User: How can a small helical binder grip a surface where oily side chains lie among lysines and exposed backbone? That is the problem posed by this SRPBCC family protein.

The target sequence is: MTYDLIDEAVVDAPPAEVWDALLAEFRGGARWWVPANTFATTSGAPDQVGGRVAVTVHTKGADKGGLKLRFTARTTAVDPGRRLDIEYVDGVFRGPSSFVLDPVDGGRRTRIGMHFQGRPHGWLKVLAKVADIGGEHSRATSAAFTALGGVLAGERA

The starting minibinder is: MVELLRRLRRNPRHRPTYRRYIRRLRRVARRLRRRGASDEELVRALVIVLAEFFQEIDDEEYMEEFEEFFAGDEPIDLEELLEYLESQ

The two are predicted to dock like this:
């Protein structure tokens, strides 16, 4: 099964700030995508074509035990401040995804979106037959974008 | 699968983790069999526990061997695994 999910939110920050926060998280910041996800850049940079980011999805939350979903995202295209295209390699997902940042309200705010087109690979194929992985992905992504908004607002407050 | 589990049993570094997860696998298998779970449901539950086990082992070679079982269409011999679990 291949997913085709779009999750979006409007964040009260300019695209450059949202972009920087996204890249910082992919470099291991663990600021706003926790407790669901942590990231580590393992080769190159997340905003460099060919860059690799190891992704861990924590089903019980970061720094707790339980099942982890591990996979690598490889950057395939970059439009700085606007778009990041990736492809999942290694681990439990394959397929492409993208992040898109659109300026709104004259660039004072940003619509950030993720288009997830992954498909389960390896042992995750067994779980995907009965678990609502797509729904959990959208819930986690929406929560992360809300947290991002909160973190960026807190920096200005 | 069974041969990989035997190798982990023989490895002193991993034996305590092996013992915990073998007990958990047995418990899950017995519970599901008592409820009349299908073979497919049983395989799914055991694979989840096995994935957690190999993640806790945290050894790249063992994880690669585990993942190789899922490259094809017949990932795990359920009868063989259940027989092994009962013998432990």
């Amino acid at each position: 099964m291949t997913y085709d999910l779009i999750d979006e939110a409007v964040v009260d920050a300019p695209p450059a700030e949202v972009w920087d926060a996204l890249l910082a998280e992919f470099r291991g910041g663990a600021r706003w995508w926790v407790p669901a996800n942590t990231f580590a850049t393992t080769s190159g940079a997340p905003d460099q074509v060919g860059g690799r980011v190891a992704v861990t999805v924590h089903t019980k939350g970061a720094d707790k035990g339980g099942l982890k979903l591990r996979f690598t995202a490889r950057t395939t295209a970059v439009d700085p401040g606007r778009r990041l295209d990736i492809e999942y390699v290694d681990g439990v997902f394959r397929g492409p995804s993208s992040f898109v940042l659109d300026p709104v309200d004259g660039g004072r705010r940003t619509r950030i979106g993720m288009h997830f087109q992954g498909r389960p690979h390896g042992w995750l194929k067994v779980l995907a037959k009965v678990a609502d992985i797509g729904g959990e992905h959208s819930r986690a992504t929406s929560a992360a974008f809300t947290a991002l908004g909160g973190v960026l607002a807190g920096e200005r407050a | 699968m069974v041969e990989l589990l035997r190798r982990l049993r023989r490895n002193p570094r991993h034996r305590p983790t092996y013992r915990r997860y073998i007990r958990r696998l047995r418990r899950v298998a017995r519970r599901l069999r008592r409820r009349g779970a299908s073979d497919e449901e049983l395989v799914r539950a055991l694979v989840i526990v096995l994935a957690e086990f190999f993640q806790e082992i945290d050894d790249e070679e063992y994880m690669e061997e585990f993942e190789e079982f899922f490259a094809g269409d017949e990932p795990i011999d359920l009868e063989e695994l259940l027989e092994y679990l009962e013998s432990q």

Reply: The site combines a target helix bearing W123, V126, L127 and V130 with a stretch running from G66 to K68. Binder helix 3 spans both, and F66 and F70 of binder helix 4 rest against the target's W123. All structures and effects on binding here are computed, so treat them as plausible estimates rather than measurements.

User: How would Q55→N/E64→R change the binder's engagement with the target?

Reply: It is predicted to weaken engagement. Binder Q55 hydrogen-bonds to the backbone of target K68, while E64 has no stable contact. The variant cannot be placed reliably, and neither edit can be blamed alone.

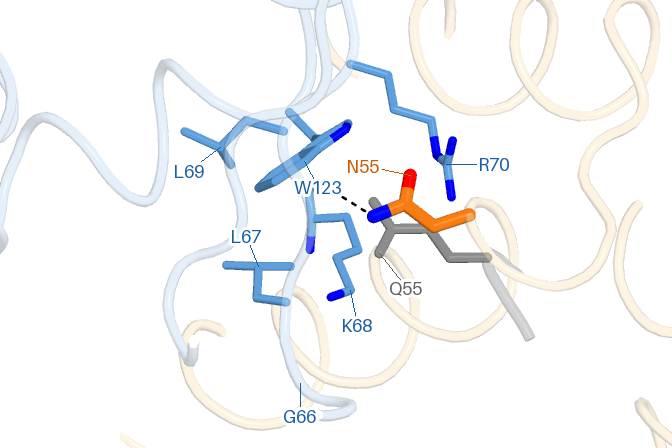
Q55→N near target L67 and K68, with the old side chain gray, the new one orange and target residues blue. Only one of the repeated predictions is pictured each time, with dashes for its possible hydrogen bonds; the discussion ignores those that don't recur across predictions.

User: Could E40→D/Q55→F boost affinity?

Reply: No, predicted binding falls, and the binder's placement is uncertain. Binder E40 only grazes target K129. A phenylalanine side chain cannot make Q55's hydrogen bond, which may contribute.

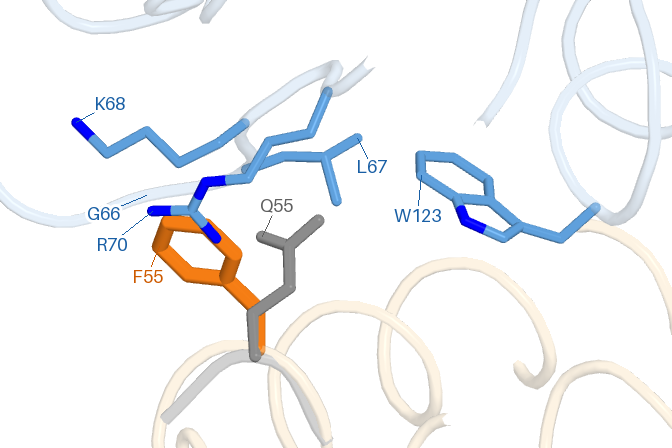
Q55→F laid onto the earlier pose, near target L67 and K68.

User: Is I48→F/D59→F deleterious to binding?

Reply: No, it is predicted to help. Binder I48 only brushes target L67 and L127, whereas F48 nestles against L127, V130 and A131. Binder D59 has no lasting contact, but F59 meets target W123. The pose shifts, and binder V47 now reaches L127 and V130 too. The rings probably bury more oily surface, though their separate shares are unknown. Both edits enter the best design so far.

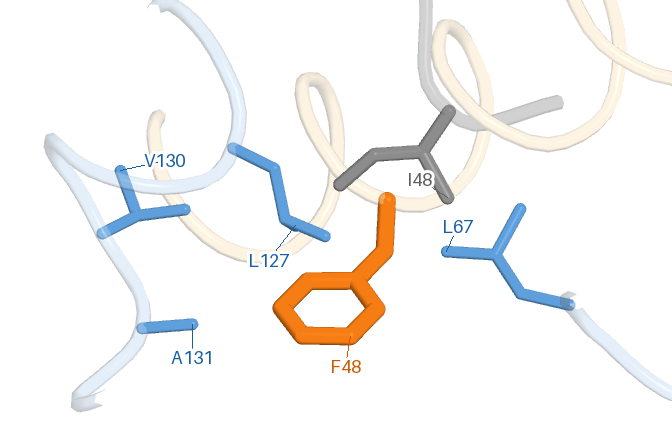
I48→F beside target L127, V130 and A131.

User: True or false: compared with the best design so far, F48→R/Q55→L changes binding very little.

Reply: False; predicted binding deteriorates sharply, leaving no dependable pose. Arginine brings charge to F48's nonpolar patch, and leucine cannot keep Q55's hydrogen bonds, now to the backbone of target G66 and K68. Either could be costly.

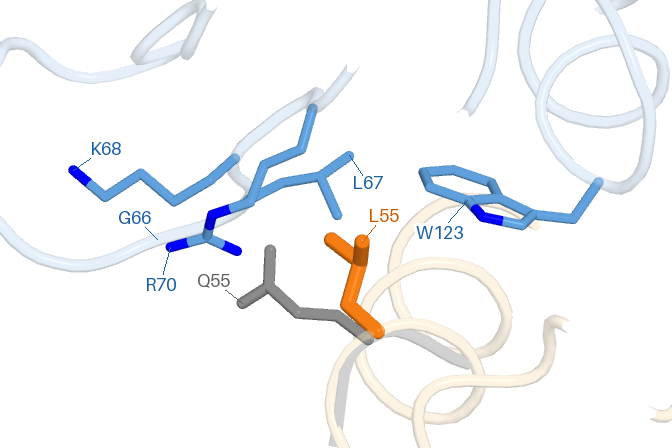
Q55→L laid onto the earlier pose, near target G66, L67 and K68.

User: In what direction, if any, would R44→L move binding?

Reply: Predicted binding stays about put. Binder R44 lies against target V130 and hydrogen-bonds to its backbone. Leucine loses that bond but touches both V130 and A131 as the pose shifts. Packing may offset the lost bond, and R44 stays.

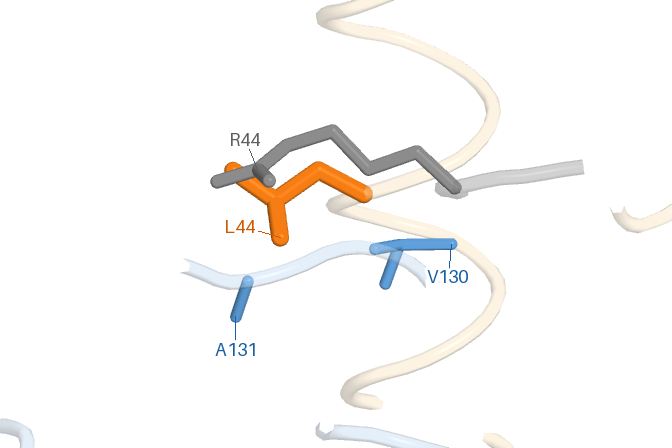
R44→L beside target V130 and A131.

User: How would A51→K affect engagement?

Reply: It greatly weakens modelled engagement, and no reliable pose emerges. Binder A51 tucks against target L67 and W123, a spot that probably cannot accommodate a long, charged side chain.

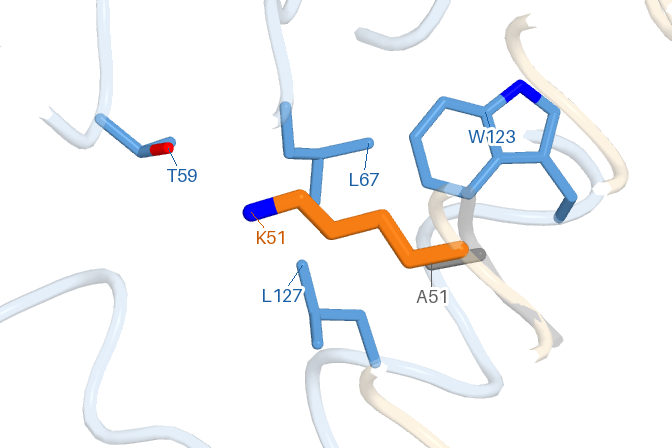
A51→K laid onto the earlier pose, near target L67, W123 and L127.

User: Could E60→L/M63→S boost binding?

Reply: No, binding is expected to stay about level. In binder helix 4, E60 touches target G91 and hydrogen-bonds to W123, while L60 simply packs against both. Serine gives up M63's contact with target H121. The changes may be minor or may cancel, and neither is kept.

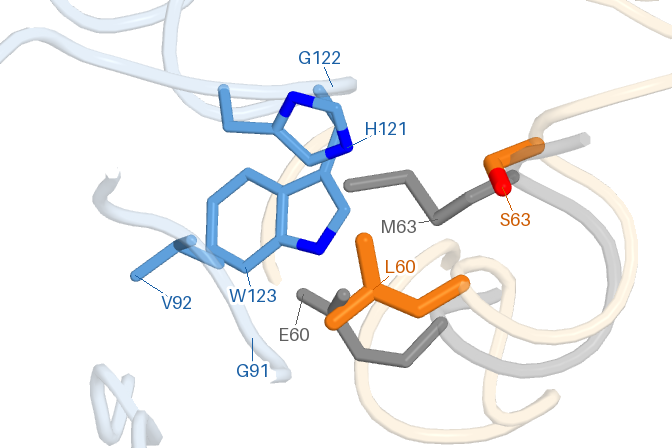
E60→L/M63→S near target G91, H121 and W123.

User: Is F48→E/D73→Y deleterious?

Reply: Yes, severely so in the prediction, which finds no trustworthy pose. Glutamate replaces the ring facing target L127, V130 and A131 with a charge that would be costly to bury. However, binder D73, a loop residue whose backbone hydrogen-bonds to target K129, changes too, so the cause is unresolved.

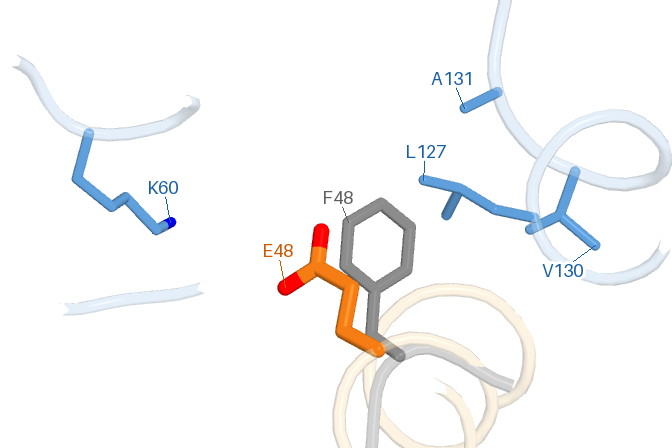
F48→E near target K60, L127, V130 and A131.

User: True or false: A51→V changes binding very little.

Reply: True, as predicted. Valine meets target L67 and W123 just as alanine does. Given the lysine result, this position seems to accept small nonpolar groups. Alanine stays.

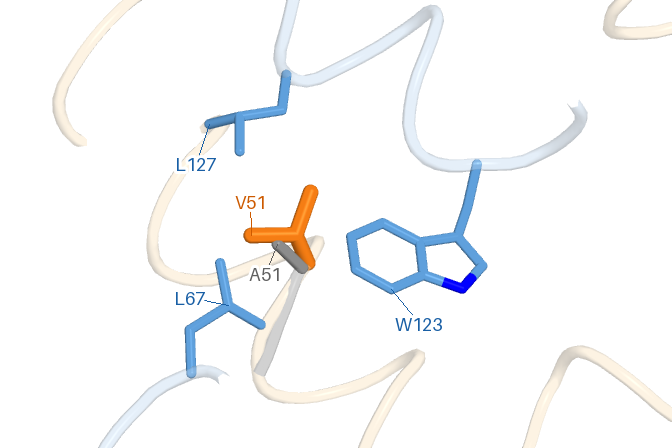
A51→V beside target L67, W123 and L127.

User: Which way, if any, would Q55→N alone move binding?

Reply: Upward, by prediction. Binder N55 loses the hydrogen bond to target G66 but keeps the one to K68's backbone and still lies against L67 and K68. The shorter amide may fit with less strain, though the contacts do not establish that. It joins the best design so far. Its earlier appearance included E64→R and lacked F48 and F59, so either difference could explain the contrast.

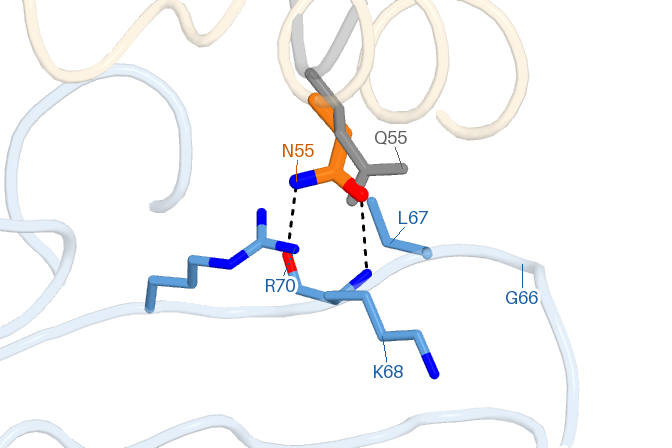
Q55→N beside target G66, L67 and K68.

User: How would F48→M/M63→R change engagement?

Reply: Predicted engagement is much weaker, with no convincing placement. Binder F48 covers target L127 and A131, and M63 now lies along G91, H121 and G122. Methionine is oily but lacks a rigid ring, and arginine adds charge at a packed position; their effects cannot be separated.

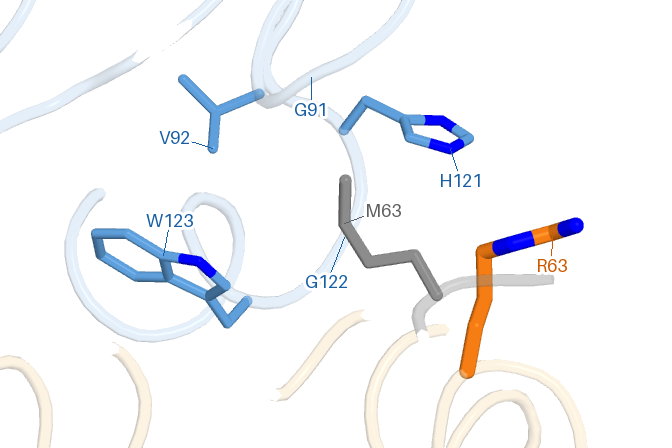
M63→R near target G91, H121 and G122.

User: Could R44→E/F59→I raise affinity?

Reply: No, it is predicted to reduce it. Binder E44 still touches target V130 but loses the backbone hydrogen bond, and I59 meets W123 with a smaller side chain. Since R44→L loses the same bond at little cost, the negative charge or the missing ring may matter more.

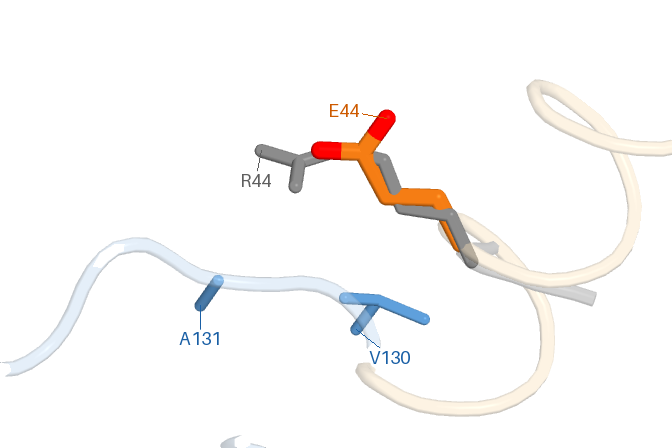
R44→E beside target V130 and A131.

User: Is D58→E/G72→K deleterious?

Reply: No, the prediction finds it advantageous. Binder G72 just skims target K125, and D58, E58 and K72 have no persistent target contacts. Elsewhere, binder E60 regains its hydrogen bond to target W123, while binder E74 loses one to K129. The contacts do not clearly explain the gain. Both edits carry forward.

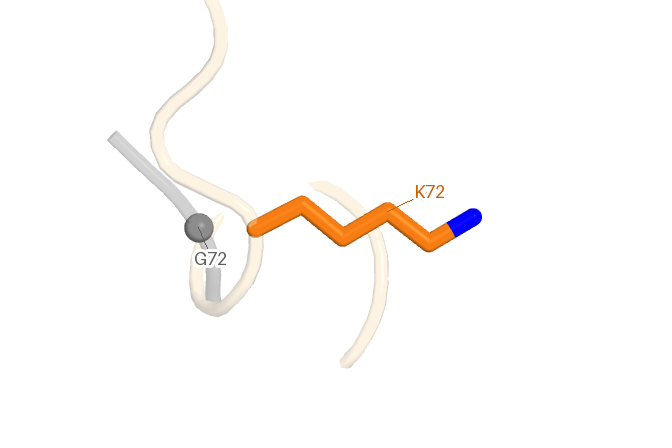
G72→K, with no target residue close enough to be drawn.

User: True or false: M1→I/V47→T changes binding very little.

Reply: False; modelled binding deteriorates. Isoleucine loses binder M1's contact with target V126. Threonine keeps V47's contacts with target V126, L127 and V130 but puts a hydroxyl among hydrocarbons. Either could account for the decline.

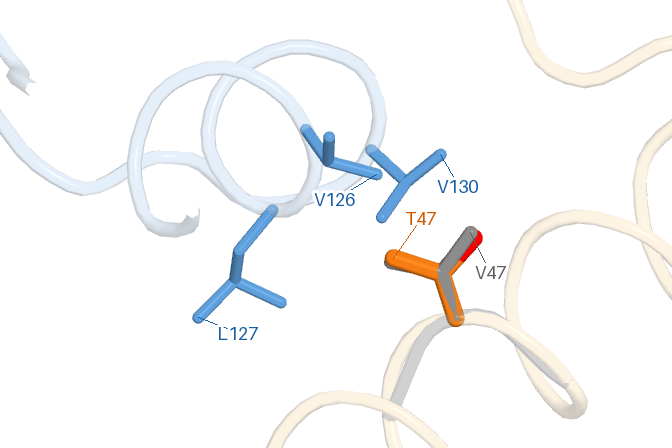
V47→T beside target V126, L127 and V130.

User: In what direction, if any, would N55→I move binding?

Reply: Downward, according to the prediction. Isoleucine touches target L67 and W123 but loses both the packing and the backbone hydrogen bond at K68. This single edit suggests that an amide serves better here than extra oily contact.

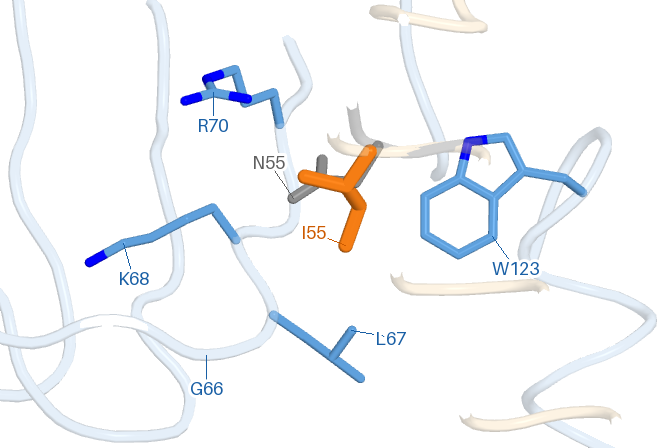
N55→I near target L67, K68 and W123.

User: How would H14→L change engagement?

Reply: Predicted engagement is essentially unchanged. Neither side chain in this binder loop holds a contact with the target, and H14 stays.

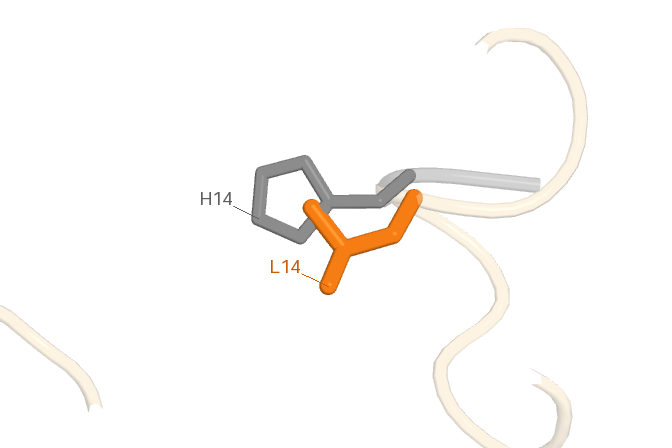
H14→L, with no target residue close enough to be drawn.

User: Which design is best overall?

Reply: The one carrying I48→F, Q55→N, D58→E, D59→F and G72→K, which has a confidently modelled interface and is predicted to bind far better than the start.

Its sequence is: MVELLRRLRRNPRHRPTYRRYIRRLRRVARRLRRRGASDEELVRALVFVLAEFFNEIEFEEYMEEFEEFFAKDEPIDLEELLEYLESQ

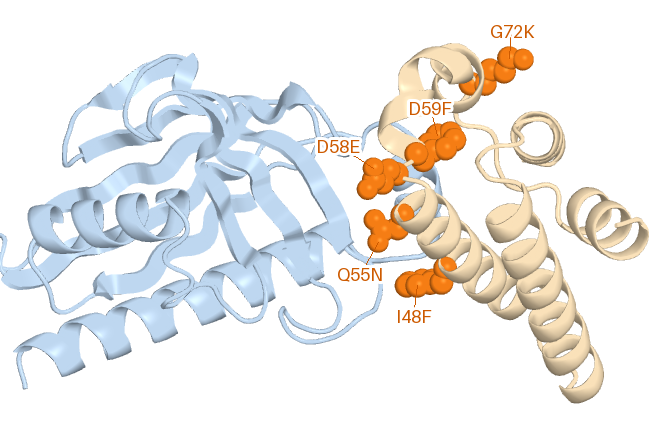
The final complex, with the target pale blue, the binder pale orange and side chains that differ from the start as orange spheres.

User: What does this target want from a binder?

Reply: The predictions favor a nonpolar core with polar contacts at its edges. Binder V47 and F48 cover the target helix from V126 to A131, while F54, F59 and F70 surround target W123. Binder position 51 suits alanine or valine, and position 55 suits an amide, preferably asparagine, bonding to target K68's backbone. At the rim, binder position 44 accepts arginine or leucine against target V130, binder E60 hydrogen-bonds to W123, and binder D73 forms a salt bridge with K129.

The clearest things to avoid are lysine at binder position 51 and isoleucine at 55. The predictions also argue against replacing F48 or making position 47 polar, though that evidence comes only from paired edits.